# Side-chain changes in a minibinder against a DUF4439 protein

The target was a DUF4439 domain-containing protein from Micrococcales, possibly a single domain of it.

Target sequence: MPTFEDPIADADELGQAARGLAYATRHIESPQDTYEVLGSLHQALSGVQQSLRQLSAWHARHAQFAATDDGNREAGQEHAVKASAWLTIAASSTEEVLQVVMKAQSENGRIAWQPDRHITTSPSTLTALPEALSQREAALNPDPPASSSDTTGRSGLSR

The site was helical, with nonpolar residues (A60, V81, A85, W86, I89) among polar and charged ones (E74, K82, S84, T88, S92, E96). The 65-residue binder met it through its first two helices.

Starting binder: SSSLLSSSKLRTAKKLLKVMEEILENNGGSGSSDEAERIINSFKEIMSDRGFSDDEIDEVMKFLS

A model of the two together, with the target as the first chain:
């Protein structure tokens, strides 16, 4: 649950969710989910970008109040200025990532995932296999896309 | 013309200039030449570390004058 008021708690929750997503995307079983996952990832990166911009602005506004632990105000200001500059660069880099992810999602949205044309291959059917393979090799769409060729008009797409 | 800078570097440089100007304004930057110089040099250092060449940094600094 986002707190909207505790940046440490919200940053920690973000980090845990990102780790979970990294594990969940190792084995995609429903290729239809990939469009929505890319969209949600883009939205998460947009929030991260805004946070980087706001943290940069915060350091810029508060640079005059900075000091080091030993009270050196000149060095503390320099640290705040440099932190602000790096956070600006980080936000600019994130913009490039956002644009590329959006291009990937655009390409993804044009894919019609085909079902596995190979229905079943059981050991008990090996003697008939040459005939079935000849027909399937002529059709040649056996890729393991985690998708179906079903249209999105079916009522079971949203889960 | 700013043909020395890629489109991406130019966008980053403009945002860095806005942040640098805000810092200079917040610190009363029009009158404190030593403080302003340190702030500007800090930004040049970061641009150099990010991979801006000296010529690109000089081009960016022209937007301040």
């Amino acid at each position: 649950m986002p707190t909207f008021e505790d940046p440490i708690a919200d940053a920690d929750e973000l980090g845990q969710a990102a780790r979970g997503l990294a594990y969940a995307t190792r084995h995609i079983e429903s290729p239809q989910d990939t469009y929505e996952v890319l969209g949600s990832l883009h939205q998460a990166l947009s929030g991260v970008q805004q946070s980087l911009r706001q943290l940069s602005a915060w350091h810029a506004r508060h640079a005059q109040f900075a000091a080091t632990d030993d009270g050196n105000r000149e060095a503390g200001q320099e640290h705040a200025v440099k932190a602000s500059a790096w956070l600006t660069i980080a936000a600019s880099s994130t913009e490039e990532v956002l644009q590329v992810v959006m291009k990937a999602q655009s390409e993804n949205g044009r894919i019609a995932w085909q079902p596995d044309r190979h229905i079943t291959t059981s050991p008990s059917t090996l003697t008939a296999l040459p005939e079935a393979l000849s027909q399937r090799e002529a059709a040649l769409n056996p890729d393991p896309p985690a998708s179906s060729s079903d249209t999105t008009g079916r009522s079971g797409l949203s889960r | 013309s700013s043909s020395l800078l890629s489109s991406s570097k130019l966008r980053t440089a403009k945002k860095l200039l806005k942040v640098m100007e805000e810092i200079l304004e917040n610190n009363g930057g029009s009158g404190s030449s030593d403080e302003a110089e340190r702030i500007i040099n800090s930004f040049k250092e970061i641009m150099s570390d990010r991979g801006f060449s000296d010529d690109e940094i000089d081009e960016v600094m022209k937007f301040l004058s």

All structures and outcomes were computed rather than measured, with each predicted complex scored at its interface. Each trial altered the reference, the best design up to that point. Changed positions always belong to the binder, and their contact partners to the target.

## Trial 1: K15D and V19T

On helix 1, K15 lay near the target's like-charged R53, and V19 packed on T88. The changed design was far superior by the score and became the reference. T19 hydrogen-bonded to T88 and packed on S84, while D15 grazed T88 and S92. Elsewhere, binder R11 reached E95 and binder N27 bonded to the Q64 backbone. Relieved repulsion and the new hydroxyl may both have helped, but their effects were not separated.

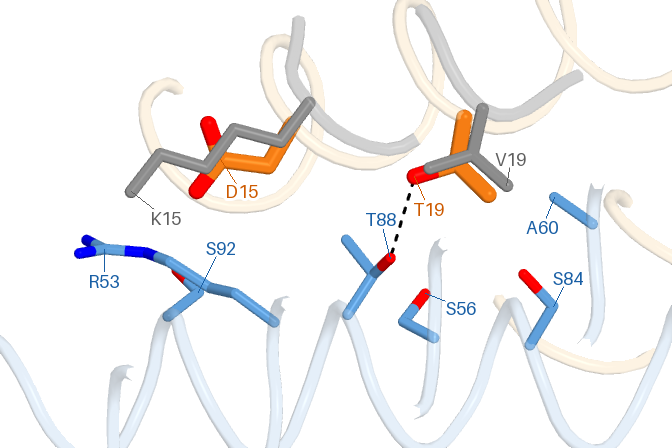
V19T and K15D near target R53, S84, T88 and S92, with old side chains gray, new ones orange and target residues blue. The close-ups each come from a single predicted structure, whose polar contacts are dashed; some don't hold up in repeat predictions, and the text doesn't count them.

## Trial 2: I46L

I46, on helix 2, rested against K82, A85 and W86. Leucine proved far inferior by the score and was discarded. The complex could not be placed with confidence, so no new contacts could be assigned. Because the two residues are isomers, the position of the branch probably mattered.

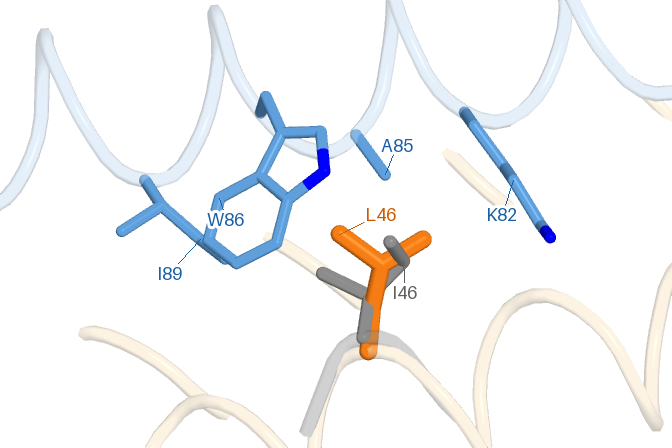
I46L with target K82, A85, W86 and I89.

## Trial 3: T12I

T12, on helix 1, hydrogen-bonded to S92. The isoleucine variant was superior by the score and was carried forward. I12 bonded to S92 through backbone, while binder R50 lost its bond to S93. The contacts did not explain the gain, although a nonpolar side chain plausibly suited the nearby target I89.

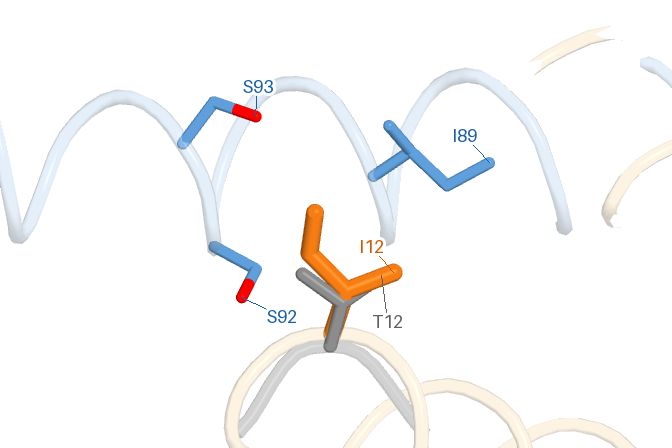
T12I with target I89, S92 and S93.

## Trial 4: S30A

S30 sat in a loop without lasting target contact. Alanine was comparable by the score, and the reference stood. A30 also stayed clear of the target, which likely explained the indifference.

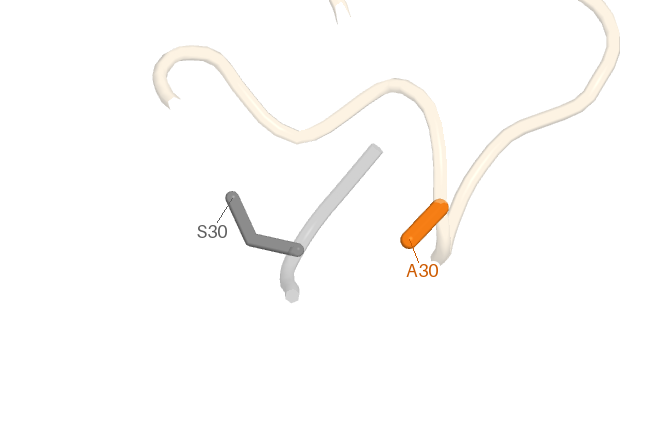
S30A, with the old binder overlaid on the new pose and no target residue near enough to draw.

## Trial 5: I12N, I23L and R50M

I12 had its backbone bond to S92, I23 on helix 1 touched A60 and V81, and R50 on helix 2 lay against W86 and I89. The combination was far inferior by the score and was dropped. L23 and M50 kept the same partners, and N12 added a bond to S92. Lost nonpolar surface at 12 or altered fit at 23 or 50 could have been responsible.

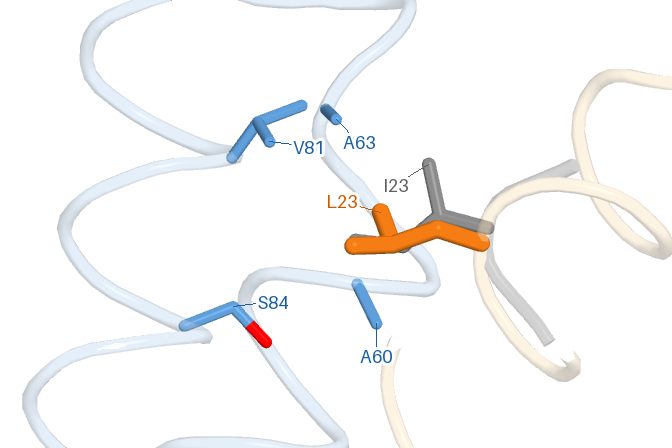
I23L with target A60, A63, V81 and S84.

## Trial 6: R38Y

R38, on helix 2, packed on E74 and formed a salt bridge with it. By the score, tyrosine was inferior, and arginine stayed. Y38 only brushed Q77 and E78, suggesting that the ring gave up the E74 interaction without supplying packing in return.

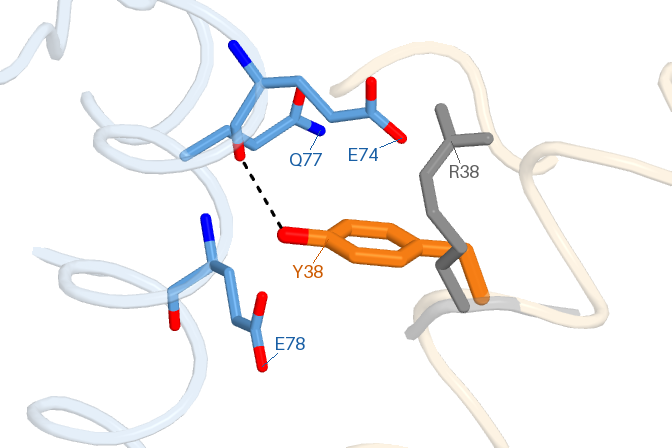
R38Y with target E74, Q77 and E78.

## Trial 7: I23T, I46V and R50Y

I23 contacted A60 and V81, I46 met K82, A85 and W86, and R50 leaned on W86 and I89. This design was superior by the score and replaced the reference. T23 touched only V81, while V46 and Y50 retained their predecessors' partners. Elsewhere, the binder gained a salt bridge from R11 to E96, and packing of N26 on R61 and E45 on K82. Valine preserved isoleucine's branching at the beta carbon, and tyrosine's ring may have suited W86, but no change could be credited alone.

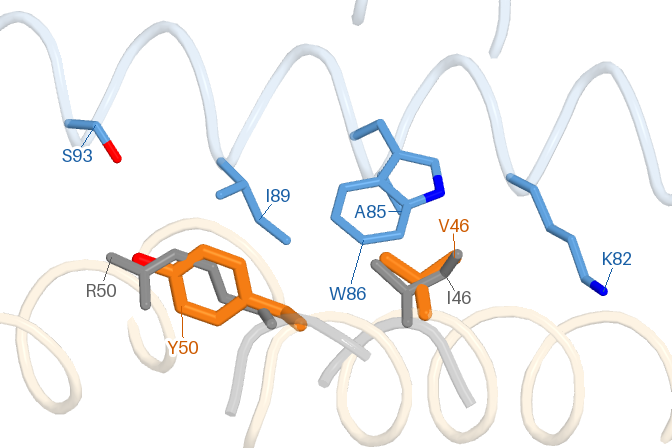
I46V and R50Y with target K82, A85, W86, I89 and S93.

## Trial 8: S42I and D49E

On helix 2, S42 touched V81 and K82, and D49 touched W86. The pair was level with the reference by the score and was not kept. I42 additionally reached E78, E49 stayed on W86, and binder T19 gained packing on T88. However, binder I39 lost V81 and E45 lost its packing on K82, so gains and losses may have cancelled.

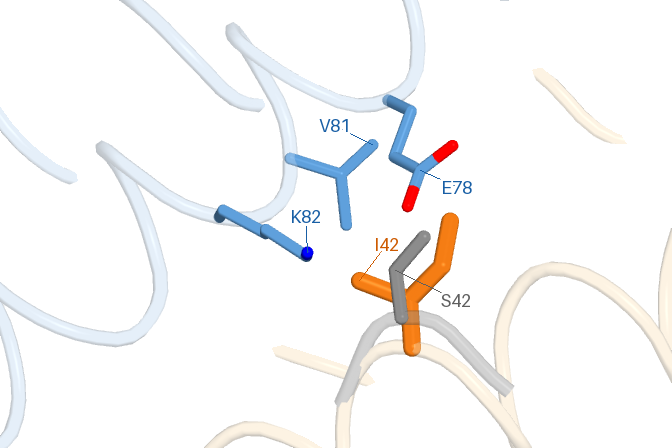
S42I with target E78, V81 and K82.

## Trial 9: S8T, E22A and S42I

On helix 1, S8 grazed E96 and E22 had no persistent partner, while S42 met V81 and K82. The result was equivalent by the score, leaving the reference in place. T8 and A22 remained peripheral, and I42 brought the same exchange of packing as before. New hydrogen bonds from binder E35 and R38 to Q77 gave no evident net benefit.

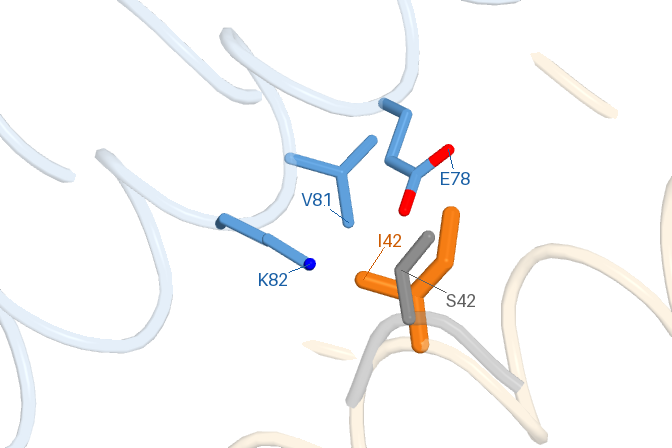
S42I beside target E78, V81 and K82.

## Trial 10: R38L

R38 still held its salt bridge to E74. Leucine was neither superior nor inferior by the score and was not adopted. L38 packed on E74, Q77 and E78, and binder T19 gained packing on T88. Unlike tyrosine, leucine apparently made enough close contact to offset the missing charge pair.

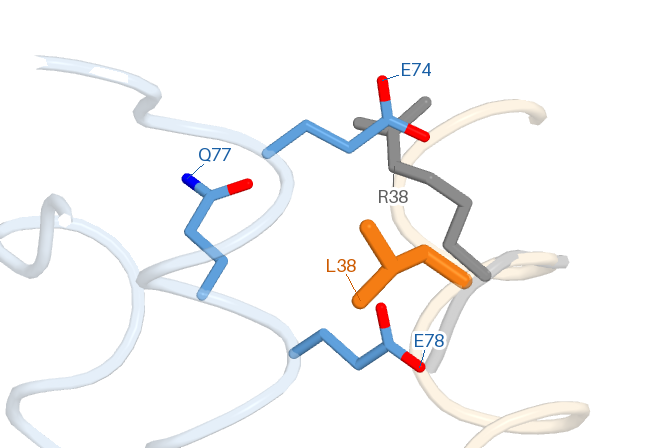
R38L with target E74, Q77 and E78.

## Trial 11: I12S

In the reference, I12 now packed on I89. Serine was inferior by the score, so isoleucine remained. S12 made side-chain and backbone hydrogen bonds to S92 but did not pack on I89. Binder D15 lost its own bond to S92, while E35 gained contact with Q77. Together with the threonine and asparagine results, this suggested that nonpolar bulk served position 12 better than a polar group.

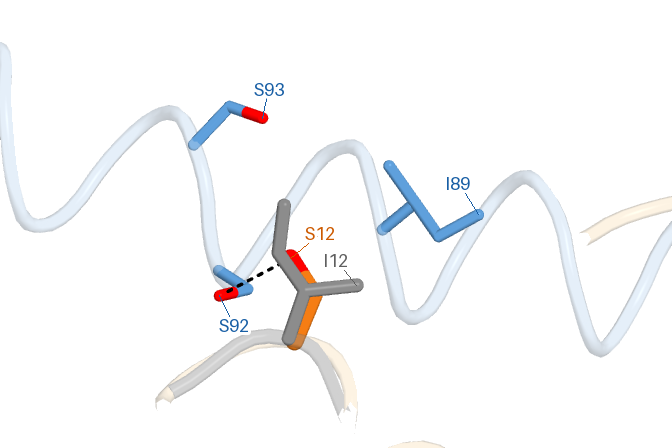
I12S with target I89, S92 and S93.

## Trial 12: T23M and V46Q

T23 touched V81, and V46 sat against K82, A85 and W86. The variant was far inferior by the score and was set aside. M23 reached A60 as well as V81, and Q46 kept valine's partners, but binder I39 and E45 lost their packing on V81 and K82. An amide lacking beta branching may have fitted poorly beside A85 and W86, though methionine could also have contributed.

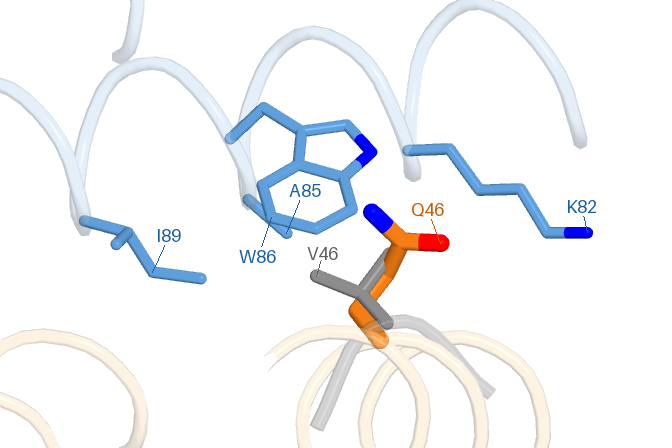
V46Q with target K82, A85, W86 and I89.

## Trial 13: R38K, S42I and F63M

R38 paired with E74, S42 touched V81 and K82, and F63 on helix 3 had no regular target contact. The design matched the reference by the score and was not retained. K38 preserved the salt bridge, I42 repeated its packing trade, and M63 stayed off the interface. Lysine's charge seemed an adequate substitute for arginine's in this combination.

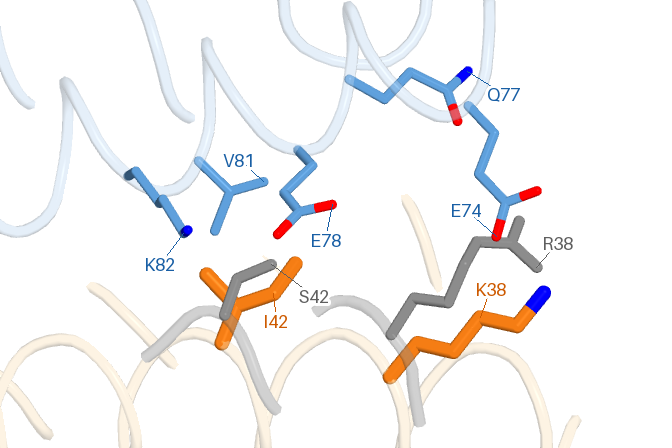
S42I and R38K with target E74, Q77, E78, V81 and K82.

## Trial 14: S8T

S8 made only glancing contact with E96. Threonine alone was comparable by the score, and serine was kept. T8 touched E96 just as lightly, so the added methyl probably found little to pack against.

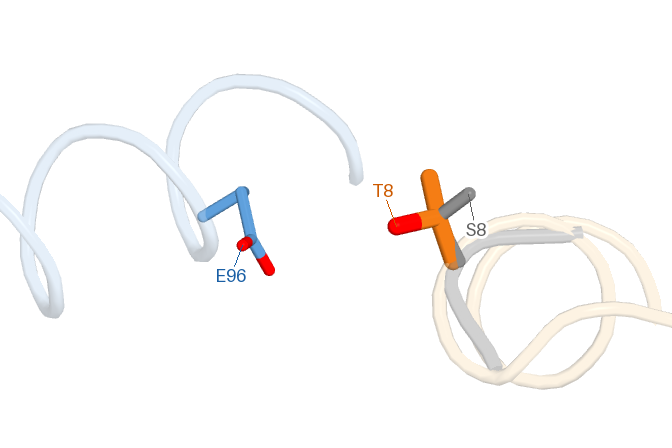
S8T with target E96.

## Trial 15: D34E and D49E

On helix 2, D34 lacked a consistent partner and D49 rested on W86. By the score, the longer acids were on a par with the reference, which stood. E34 remained free and E49 still met W86, consistent with changes that preserved both charge and contacts.

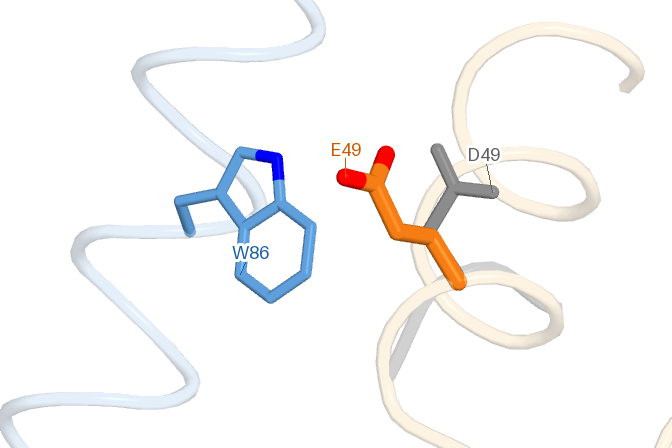
D49E with target W86.

## Trial 16: T19V, N26Q and S42I

T19 packed on S84 and hydrogen-bonded to T88, N26 on helix 1 packed on R61, and S42 touched V81 and K82. The combination was inferior by the score and was not carried forward. V19 packed on T88 without the bond, Q26 merely skimmed A60, R61 and Q64, and I42 again gained E78 as binder I39 and E45 lost packing. Since S42I had appeared in three neutral variants, the changes at 19 and 26 were the likelier causes.

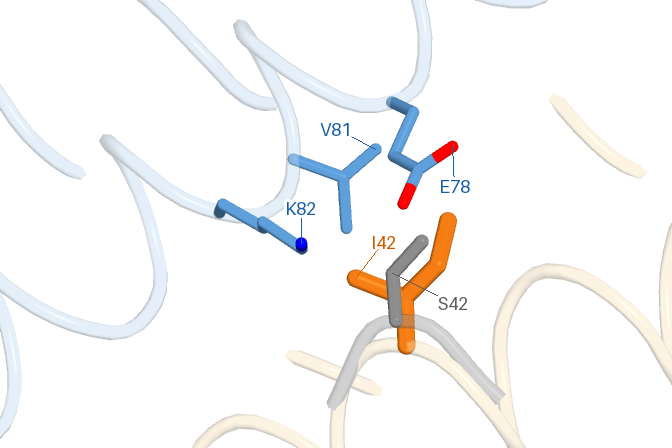
S42I next to target E78, V81 and K82.

## The final design

The best design came from trial 7 and carried T12I, K15D, V19T, I23T, I46V and R50Y. It was far superior to the start by the score, and its interface was predicted with confidence.

Final binder: SSSLLSSSKLRIAKDLLKTMEETLENNGGSGSSDEAERIINSFKEVMSDYGFSDDEIDEVMKFLS

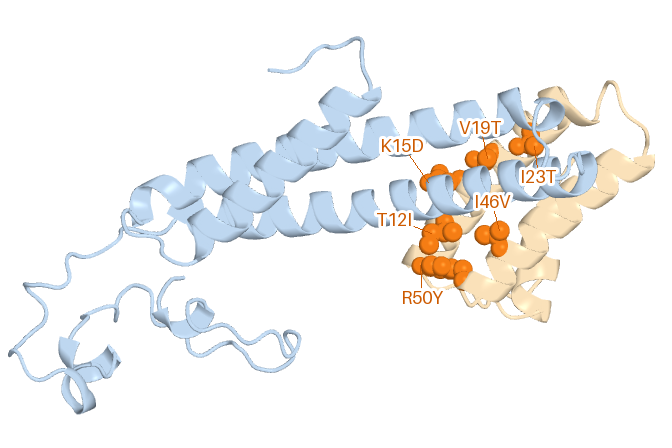
The final complex, with the target pale blue, the binder pale orange and side chains differing from the start as orange spheres.

## What the predictions favored

The modelled interface centered on target V81, A85, W86 and I89, covered by binder I12, L16, T23, I39, F43, V46 and Y50. L16, I39 and F43 were never varied. The predictions favored nonpolar bulk at 12 and a beta-branched nonpolar residue at 46. Threonine at 23 and an aromatic ring at 50 were favored only as part of a combination.

Around this core, they favored aspartate at 15 near S92 together with threonine at 19 bonding to T88. Binder R11, R38 and E45 formed salt bridges with E96, E74 and K82, while N26 and N27 met the helix bearing R61 and Q64. Position 38 accepted either a positive charge or leucine's packing. The changes tried at 8, 22, 30, 34, 42, 49 and 63 offered no evident gain.

The predictions argued against leucine at 46, tyrosine at 38 and serine at 12. Less certainly, because other changes accompanied them, they disfavored lysine at 15, valine at 19, asparagine at 12, leucine or methionine at 23, methionine at 50, and glutamine at 26 or 46.